The last glycine of the bacterial molybdopterin synthase sulfur carrier subunit is the residue that carries its sulfur. This protein was the target, and its glycine-tipped tail formed part of the site for an antibody Fv.

Target sequence: MRVTVHLPGLLRADADGAAHVPVEVDDDARLRGVLDALTRRYPGLDRRIRDDRGVLRRYVNVFVGEDECRGIGGLDAPVPDGADVRLLPSVAGG

Starting antibody: VH: QVQLLQGGAGLLKPSETLSLTCAVYGGSVSKSKTSWIRQPPGKGLEWIGEINGKGELYYNPSLESRISISVDTSKNQVFLRVRFVTAADTAVYFCSGDFFDVDENEGGQIWGQGTMVTVSS VL: DIVMTQSPLSLPVTPGEPASISCRSSQSLLEDDDFAYLVWYLQKPGQAPHLLIYLESERFSGVPGRFSGSGSGTDFTLKISRVEVEDVGVYYCMQATHDSPTFGQGTKLEIK

All structures and changes in binding were computed, and none was checked by experiment. Antibody residues are marked HC (heavy chain) or LC (light chain) and numbered sequentially along each chain, while unmarked residues belong to the target. Each design was built on, and compared with, the best one so far, called the template.

The first design swapped LC Pro101 to His in CDR-L3, where the proline had no stable contact. In summary, the prediction was an improvement, and this became the template. The histidine rested against Gly93, probably giving the tail an extra surface to lie on, and HC Asn105 gained a hydrogen bond to the Leu7 backbone.

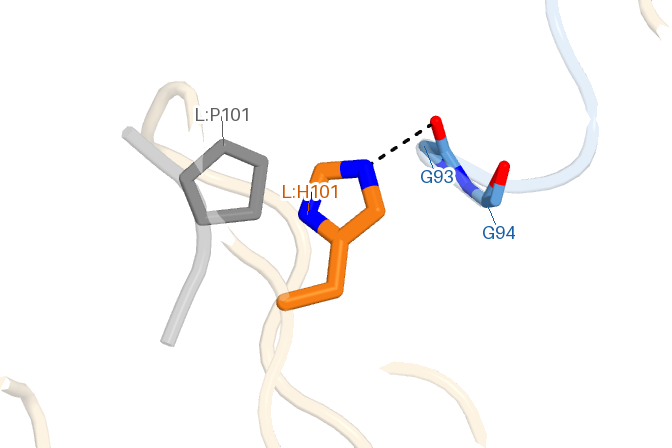
LC Pro101 to His near Gly93 and Gly94, with the old side chain gray, the new one orange and the target's residues blue. In every panel, a dashed line is a polar contact in that particular model; some don't hold up in repeat predictions, and the text doesn't count them.

Next came HC Lys33 to Arg with LC Tyr37 to Asn. The lysine had hydrogen-bonded to the backbone of Ala92 and Gly93, while the tyrosine lay against Arg58 and Tyr59 and bonded to the latter's backbone. Checked in silico, the pair looked like a major downgrade. Both new residues found other hydrogen bonds, but the arginine sat near the like-charged Arg70 and the aromatic packing was gone. Either swap could have been responsible.

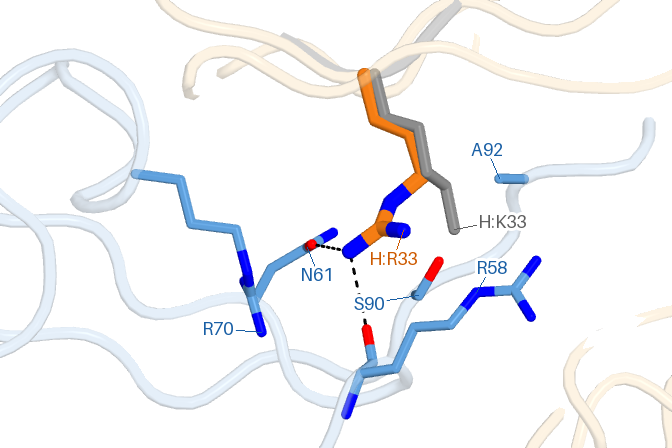
HC Lys33 to Arg with Arg58, Asn61, Arg70, Ser90 and Ala92, the old binder overlaid on the new pose.

LC Tyr54 to His altered a framework residue that leaned on Leu10 and Val91. With this swap, predicted binding came out weaker than the template's. Histidine only grazed Ser90 and Val91, suggesting that the smaller, more polar ring covered this hydrophobic patch poorly.

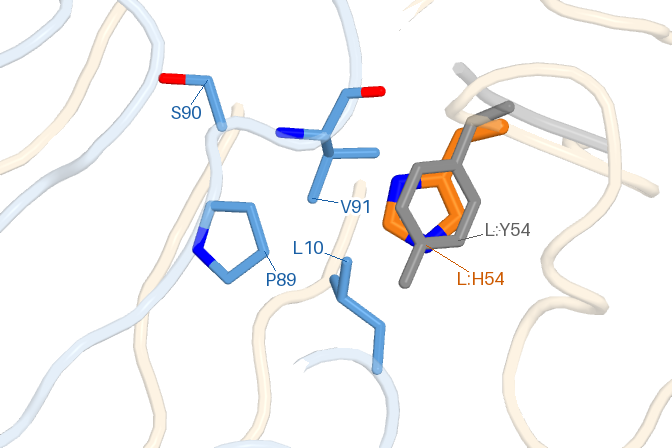
LC Tyr54 to His with Leu10, Pro89, Ser90 and Val91.

LC Phe35 to Tyr added a hydroxyl to a CDR-L1 ring lying against Arg48 and Tyr59. As a result, computed affinity held, and the template was unchanged. Tyrosine kept only the Tyr59 contact, while LC Asp34 gained a salt bridge to Arg47, so gains and losses may have cancelled.

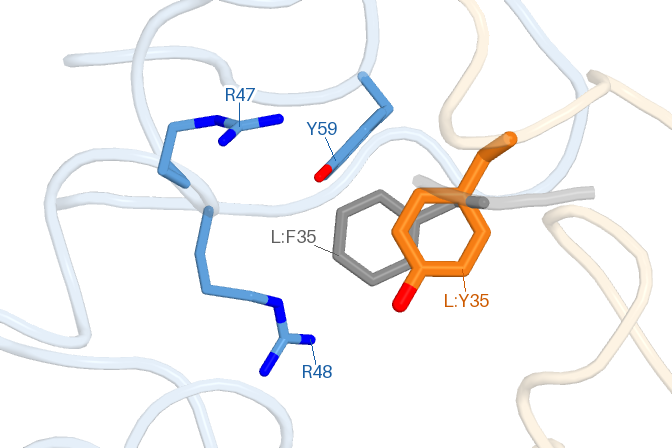
LC Phe35 to Tyr with Arg47, Arg48 and Tyr59.

HC Asp98 to Glu lengthened a CDR-H3 side chain that had just brushed Val91 and Ala92. In the modelled complex, this variant bound more favorably, and it became the template. Glutamate packed against Ser90 and hydrogen-bonded to the Val91 backbone. The extra methylene apparently brought the same charged group within reach of the tail.

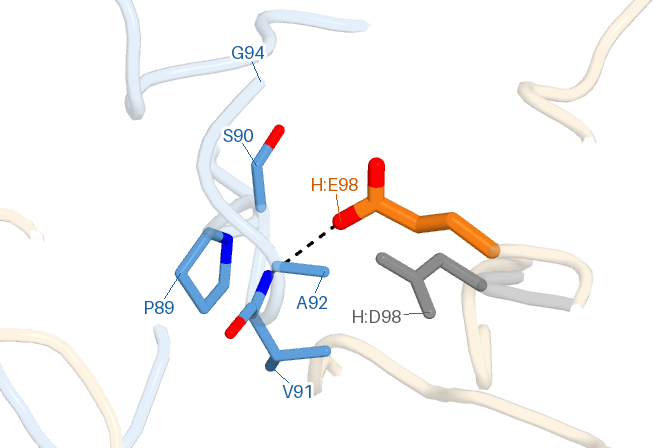
HC Asp98 to Glu with Pro89, Ser90, Val91, Ala92 and Gly94.

Another design combined HC Asn105 to Val with LC Asp34 to Gly. The asparagine had bonded to the backbone of His6, Leu7 and Leu87 and packed against His6 and Leu88, whereas the aspartate scarcely reached Arg57. By prediction, this variant probably bound much less strongly. Valine merely skimmed Pro8, Arg12 and Leu88, and glycine had no lasting contact. The lost hydrogen bonds were a plausible cause, but the pair could not separate the two swaps.

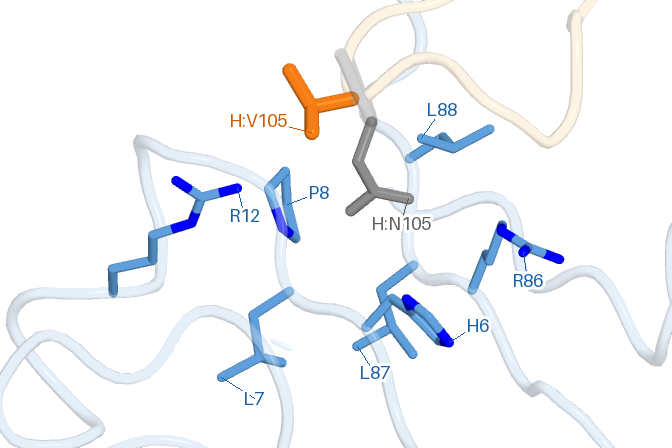
HC Asn105 to Val with His6, Leu7, Pro8, Arg12, Arg86, Leu87 and Leu88.

HC Lys54 to Tyr replaced a CDR-H2 residue with no stable partner. The computed verdict was a setback. Tyrosine reached Arg70 and Gly71, but HC Asn105 and HC Glu106 lost hydrogen bonds to the target's backbone. A new contact at the edge may have come at the expense of the CDR-H3 fit.

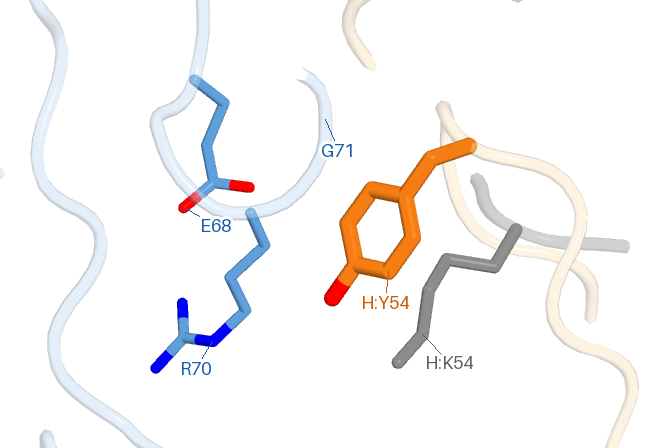
HC Lys54 to Tyr with Glu68, Arg70 and Gly71.

LC Asp34 to Gly was then tried alone, removing the side chain that had lightly touched Arg57. In silico, it looked like a severe downgrade. Glycine only brushed Arg48, and HC Asn105 and HC Glu106 again lost hydrogen bonds. The local contacts did not explain so large an effect, though glycine may have loosened the loop, and the swap removed a negative charge near several arginines.

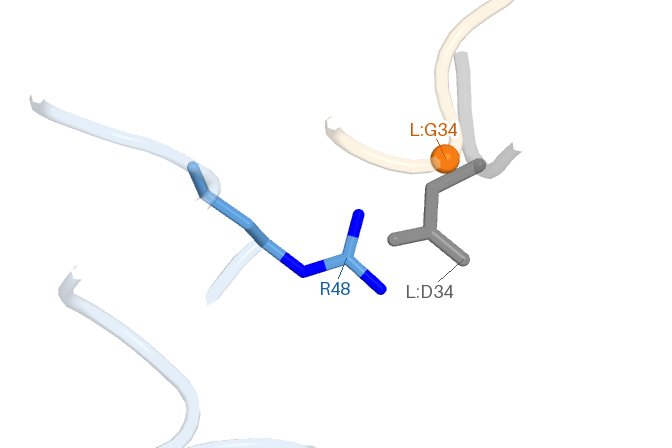
LC Asp34 to Gly near Arg48, the old binder overlaid on the new pose.

LC Tyr37 to His was paired with LC Thr97 to Val. The tyrosine had engaged Arg58 and Tyr59, and the threonine's backbone had bonded to Arg58. With both swaps, modelled binding came out weaker. The pose shifted, histidine retained only its packing against Tyr59, and valine had no steady partner. Losing both holds on Arg58 may have mattered, although neither swap was isolated.

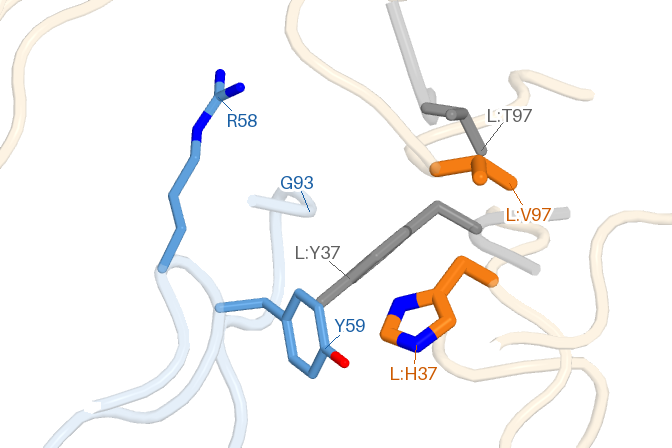
LC Tyr37 to His and LC Thr97 to Val with Arg58, Tyr59 and Gly93.

HC Gly107 to Ile put a branched side chain where CDR-H3 had barely met Pro89 and Val91. Predicted affinity decreased as a result. Isoleucine packed against Pro89, but HC Phe100 lost Asn61, HC Asn105 lost its bond to Leu87, and LC Phe60 lost Val91. The added bulk seemed to displace its neighbors.

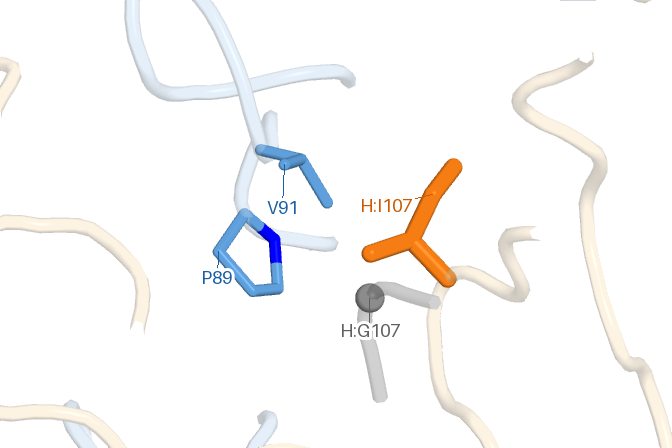
HC Gly107 to Ile with Pro89 and Val91.

HC Glu106 to Asp with HC Gly107 to Ala revisited that glycine and shortened its neighbor, which had bonded to the Gly9 backbone. In the model, the variant bound less favorably than the template. Aspartate lost that bond and only grazed Leu88. Alanine met Pro89, and the same Asn61 and Leu87 contacts vanished as with isoleucine. Even a methyl group may have been too much here, though the shorter acid could share the blame.

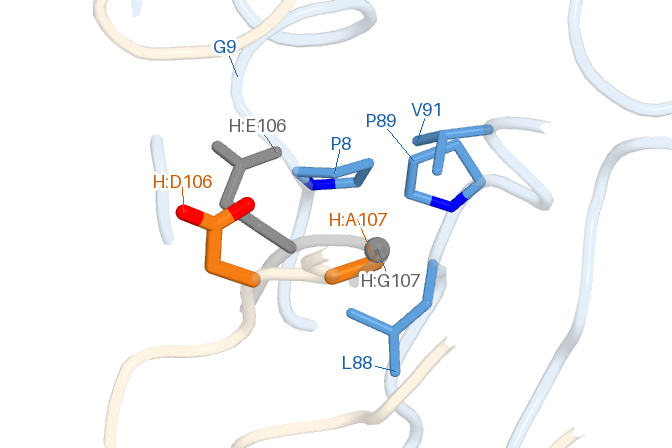
HC Glu106 to Asp and HC Gly107 to Ala with Pro8, Gly9, Leu88, Pro89 and Val91.

HC Asn105 to Val was next made alone, replacing the amide that bonded to His6, Leu7 and Leu87. The computation suggested that it probably bound far less strongly. Valine again sat loosely by Pro8, Arg12 and Leu88, and HC Glu106 let go of Gly9. On this template, valine apparently packed too little to repay the lost hydrogen bonds.

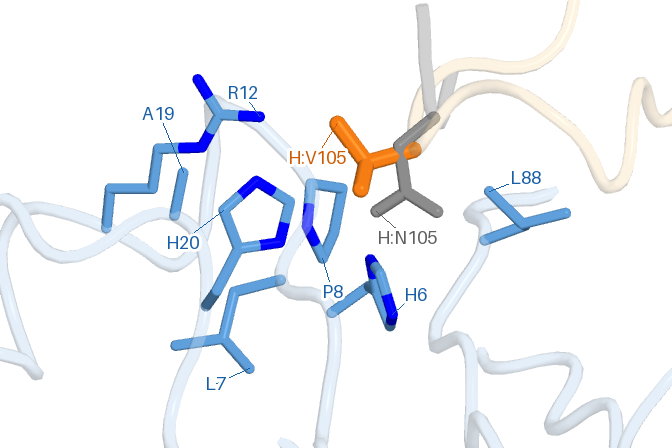
HC Asn105 to Val with His6, Leu7, Pro8, Arg12, Ala19, His20 and Leu88.

HC Glu98 to Leu and LC Tyr37 to Glu changed the residues holding Ser90 and Val91, and Arg58 and Tyr59, respectively. The prediction amounted to a large setback. The pose moved, with leucine settling against Asn61, Phe63 and Gly94 and glutamate touching only Tyr59. HC Phe100 lost Asn61 and Leu88. Removing two anchors together probably unseated the antibody.

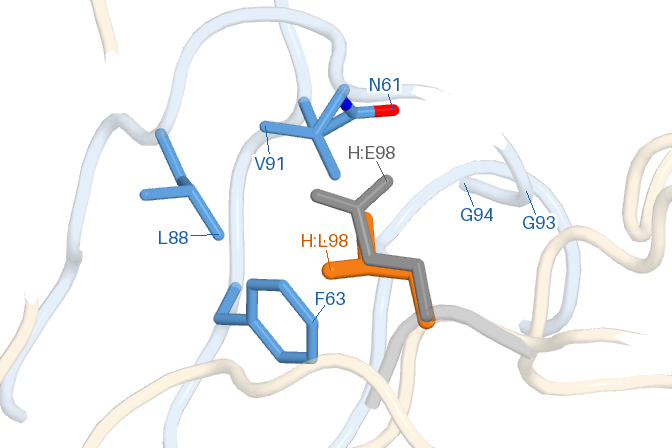
HC Glu98 to Leu with Asn61, Phe63, Leu88, Val91, Gly93 and Gly94, the old binder overlaid on the new pose.

HC Val102 to Leu was combined with HC Asn105 to Val. The original valine had hardly touched Arg86, while the asparagine held His6, Leu7 and Leu87 by their backbones. Checked in silico, this looked like an upgrade, and it became the template. Leucine packed against Phe63, Glu66, Arg86 and Leu88, and its backbone bonded to Arg86. HC Val105 now fitted against His6, Pro8 and Leu88. Since HC Val105 alone had fared badly, leucine evidently made the difference, perhaps by seating the loop so that both could pack. Leucine was not tested alone.

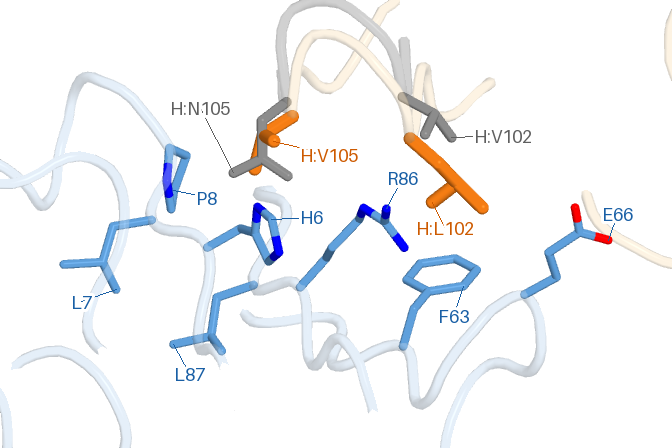
HC Val102 to Leu and HC Asn105 to Val with His6, Leu7, Pro8, Phe63, Glu66, Arg86 and Leu87.

HC Phe100 to Val shrank a side chain that spanned Asn61, Phe63 and Leu88. With valine, computed binding came out far weaker. Only the Phe63 contact survived, suggesting that this surface of the target's sheet needed the breadth of a ring.

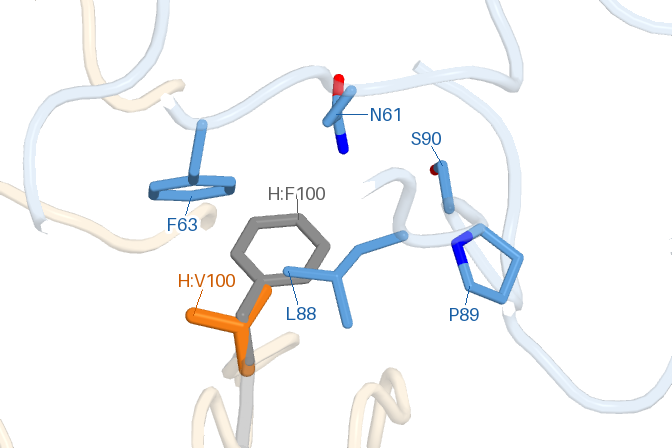
HC Phe100 to Val with Asn61, Phe63, Leu88, Pro89 and Ser90.

HC Lys54 to Tyr returned alongside HC Glu98 to Asn. The lysine had no steady contact, and the glutamate held Ser90 and Val91. As a result, predicted affinity fell sharply. Tyrosine engaged Glu68 and Arg70, but asparagine only skimmed the tail, and LC Tyr37 lost its bond to Tyr59. Asparagine probably fell short as aspartate had, although the tyrosine had already proved unfavorable on an earlier template.

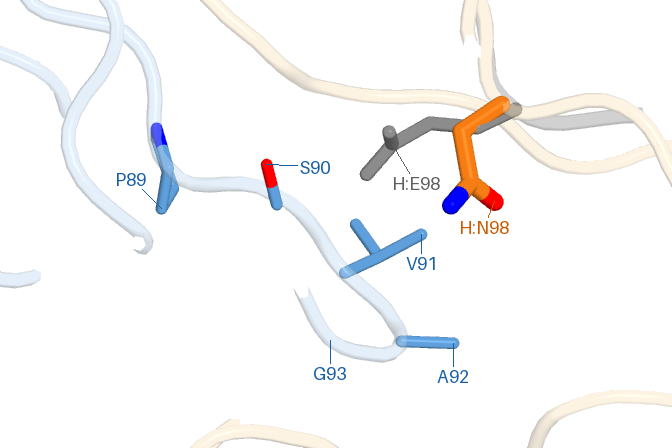
HC Glu98 to Asn with Pro89, Ser90, Val91, Ala92 and Gly93.

HC Phe100 to Val was also paired with LC Asp32 to Ser. The ring had covered Asn61, Phe63 and Leu88, and the aspartate had sat near the like-charged Asp51. In the modelled complex, this variant bound far less favorably. Valine touched Phe63 and Leu88, and serine brushed Arg57. Any relief of charge repulsion seemed too small to make up for the missing ring.

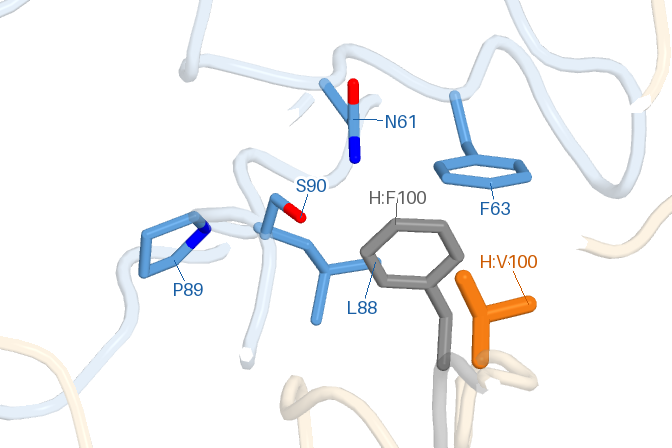
HC Phe100 to Val with Asn61, Phe63, Leu88, Pro89 and Ser90.

The best design overall carried LC Pro101 to His, HC Asp98 to Glu, HC Val102 to Leu and HC Asn105 to Val. It was predicted to bind far better than the starting antibody, with a confidently modelled interface.

Final sequence: VH: QVQLLQGGAGLLKPSETLSLTCAVYGGSVSKSKTSWIRQPPGKGLEWIGEINGKGELYYNPSLESRISISVDTSKNQVFLRVRFVTAADTAVYFCSGEFFDLDEVEGGQIWGQGTMVTVSS VL: DIVMTQSPLSLPVTPGEPASISCRSSQSLLEDDDFAYLVWYLQKPGQAPHLLIYLESERFSGVPGRFSGSGSGTDFTLKISRVEVEDVGVYYCMQATHDSHTFGQGTKLEIK

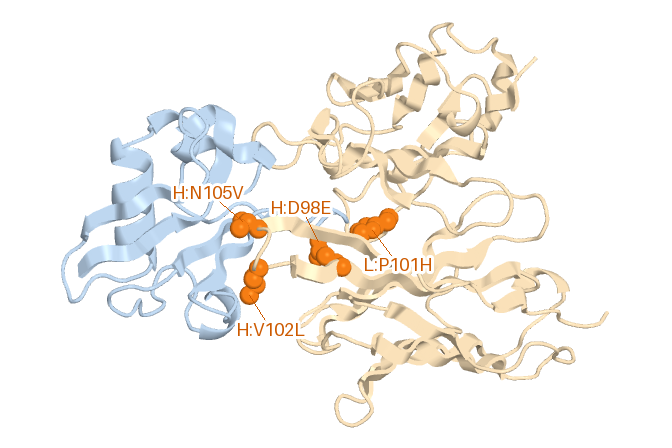
The final complex, with the target pale blue, the antibody pale orange and the changed side chains as orange spheres.

For this target, the predictions favored hydrophobic cover over Phe63 and Leu88, supplied by a ring at HC Phe100 and by HC Leu102. HC Val105 was favored only alongside that leucine, and asparagine was preferred without it. The tail suited the reach of HC Glu98, a backbone hydrogen bond from HC Lys33, and the ring of LC Tyr54 over Val91. LC His101 was also favored, though it had no steady contact in the final model.

Around Tyr59 and the nearby arginines, the favored arrangement was aromatic and acidic: LC Tyr37, phenylalanine or tyrosine at LC position 35, and LC Asp34, which finally paired with Arg47. The predictions argued against shrinking HC Phe100 or LC Tyr54, putting glycine at LC position 34, adding bulk at HC Gly107, or placing tyrosine at HC position 54, where new contacts came with the loss of established ones.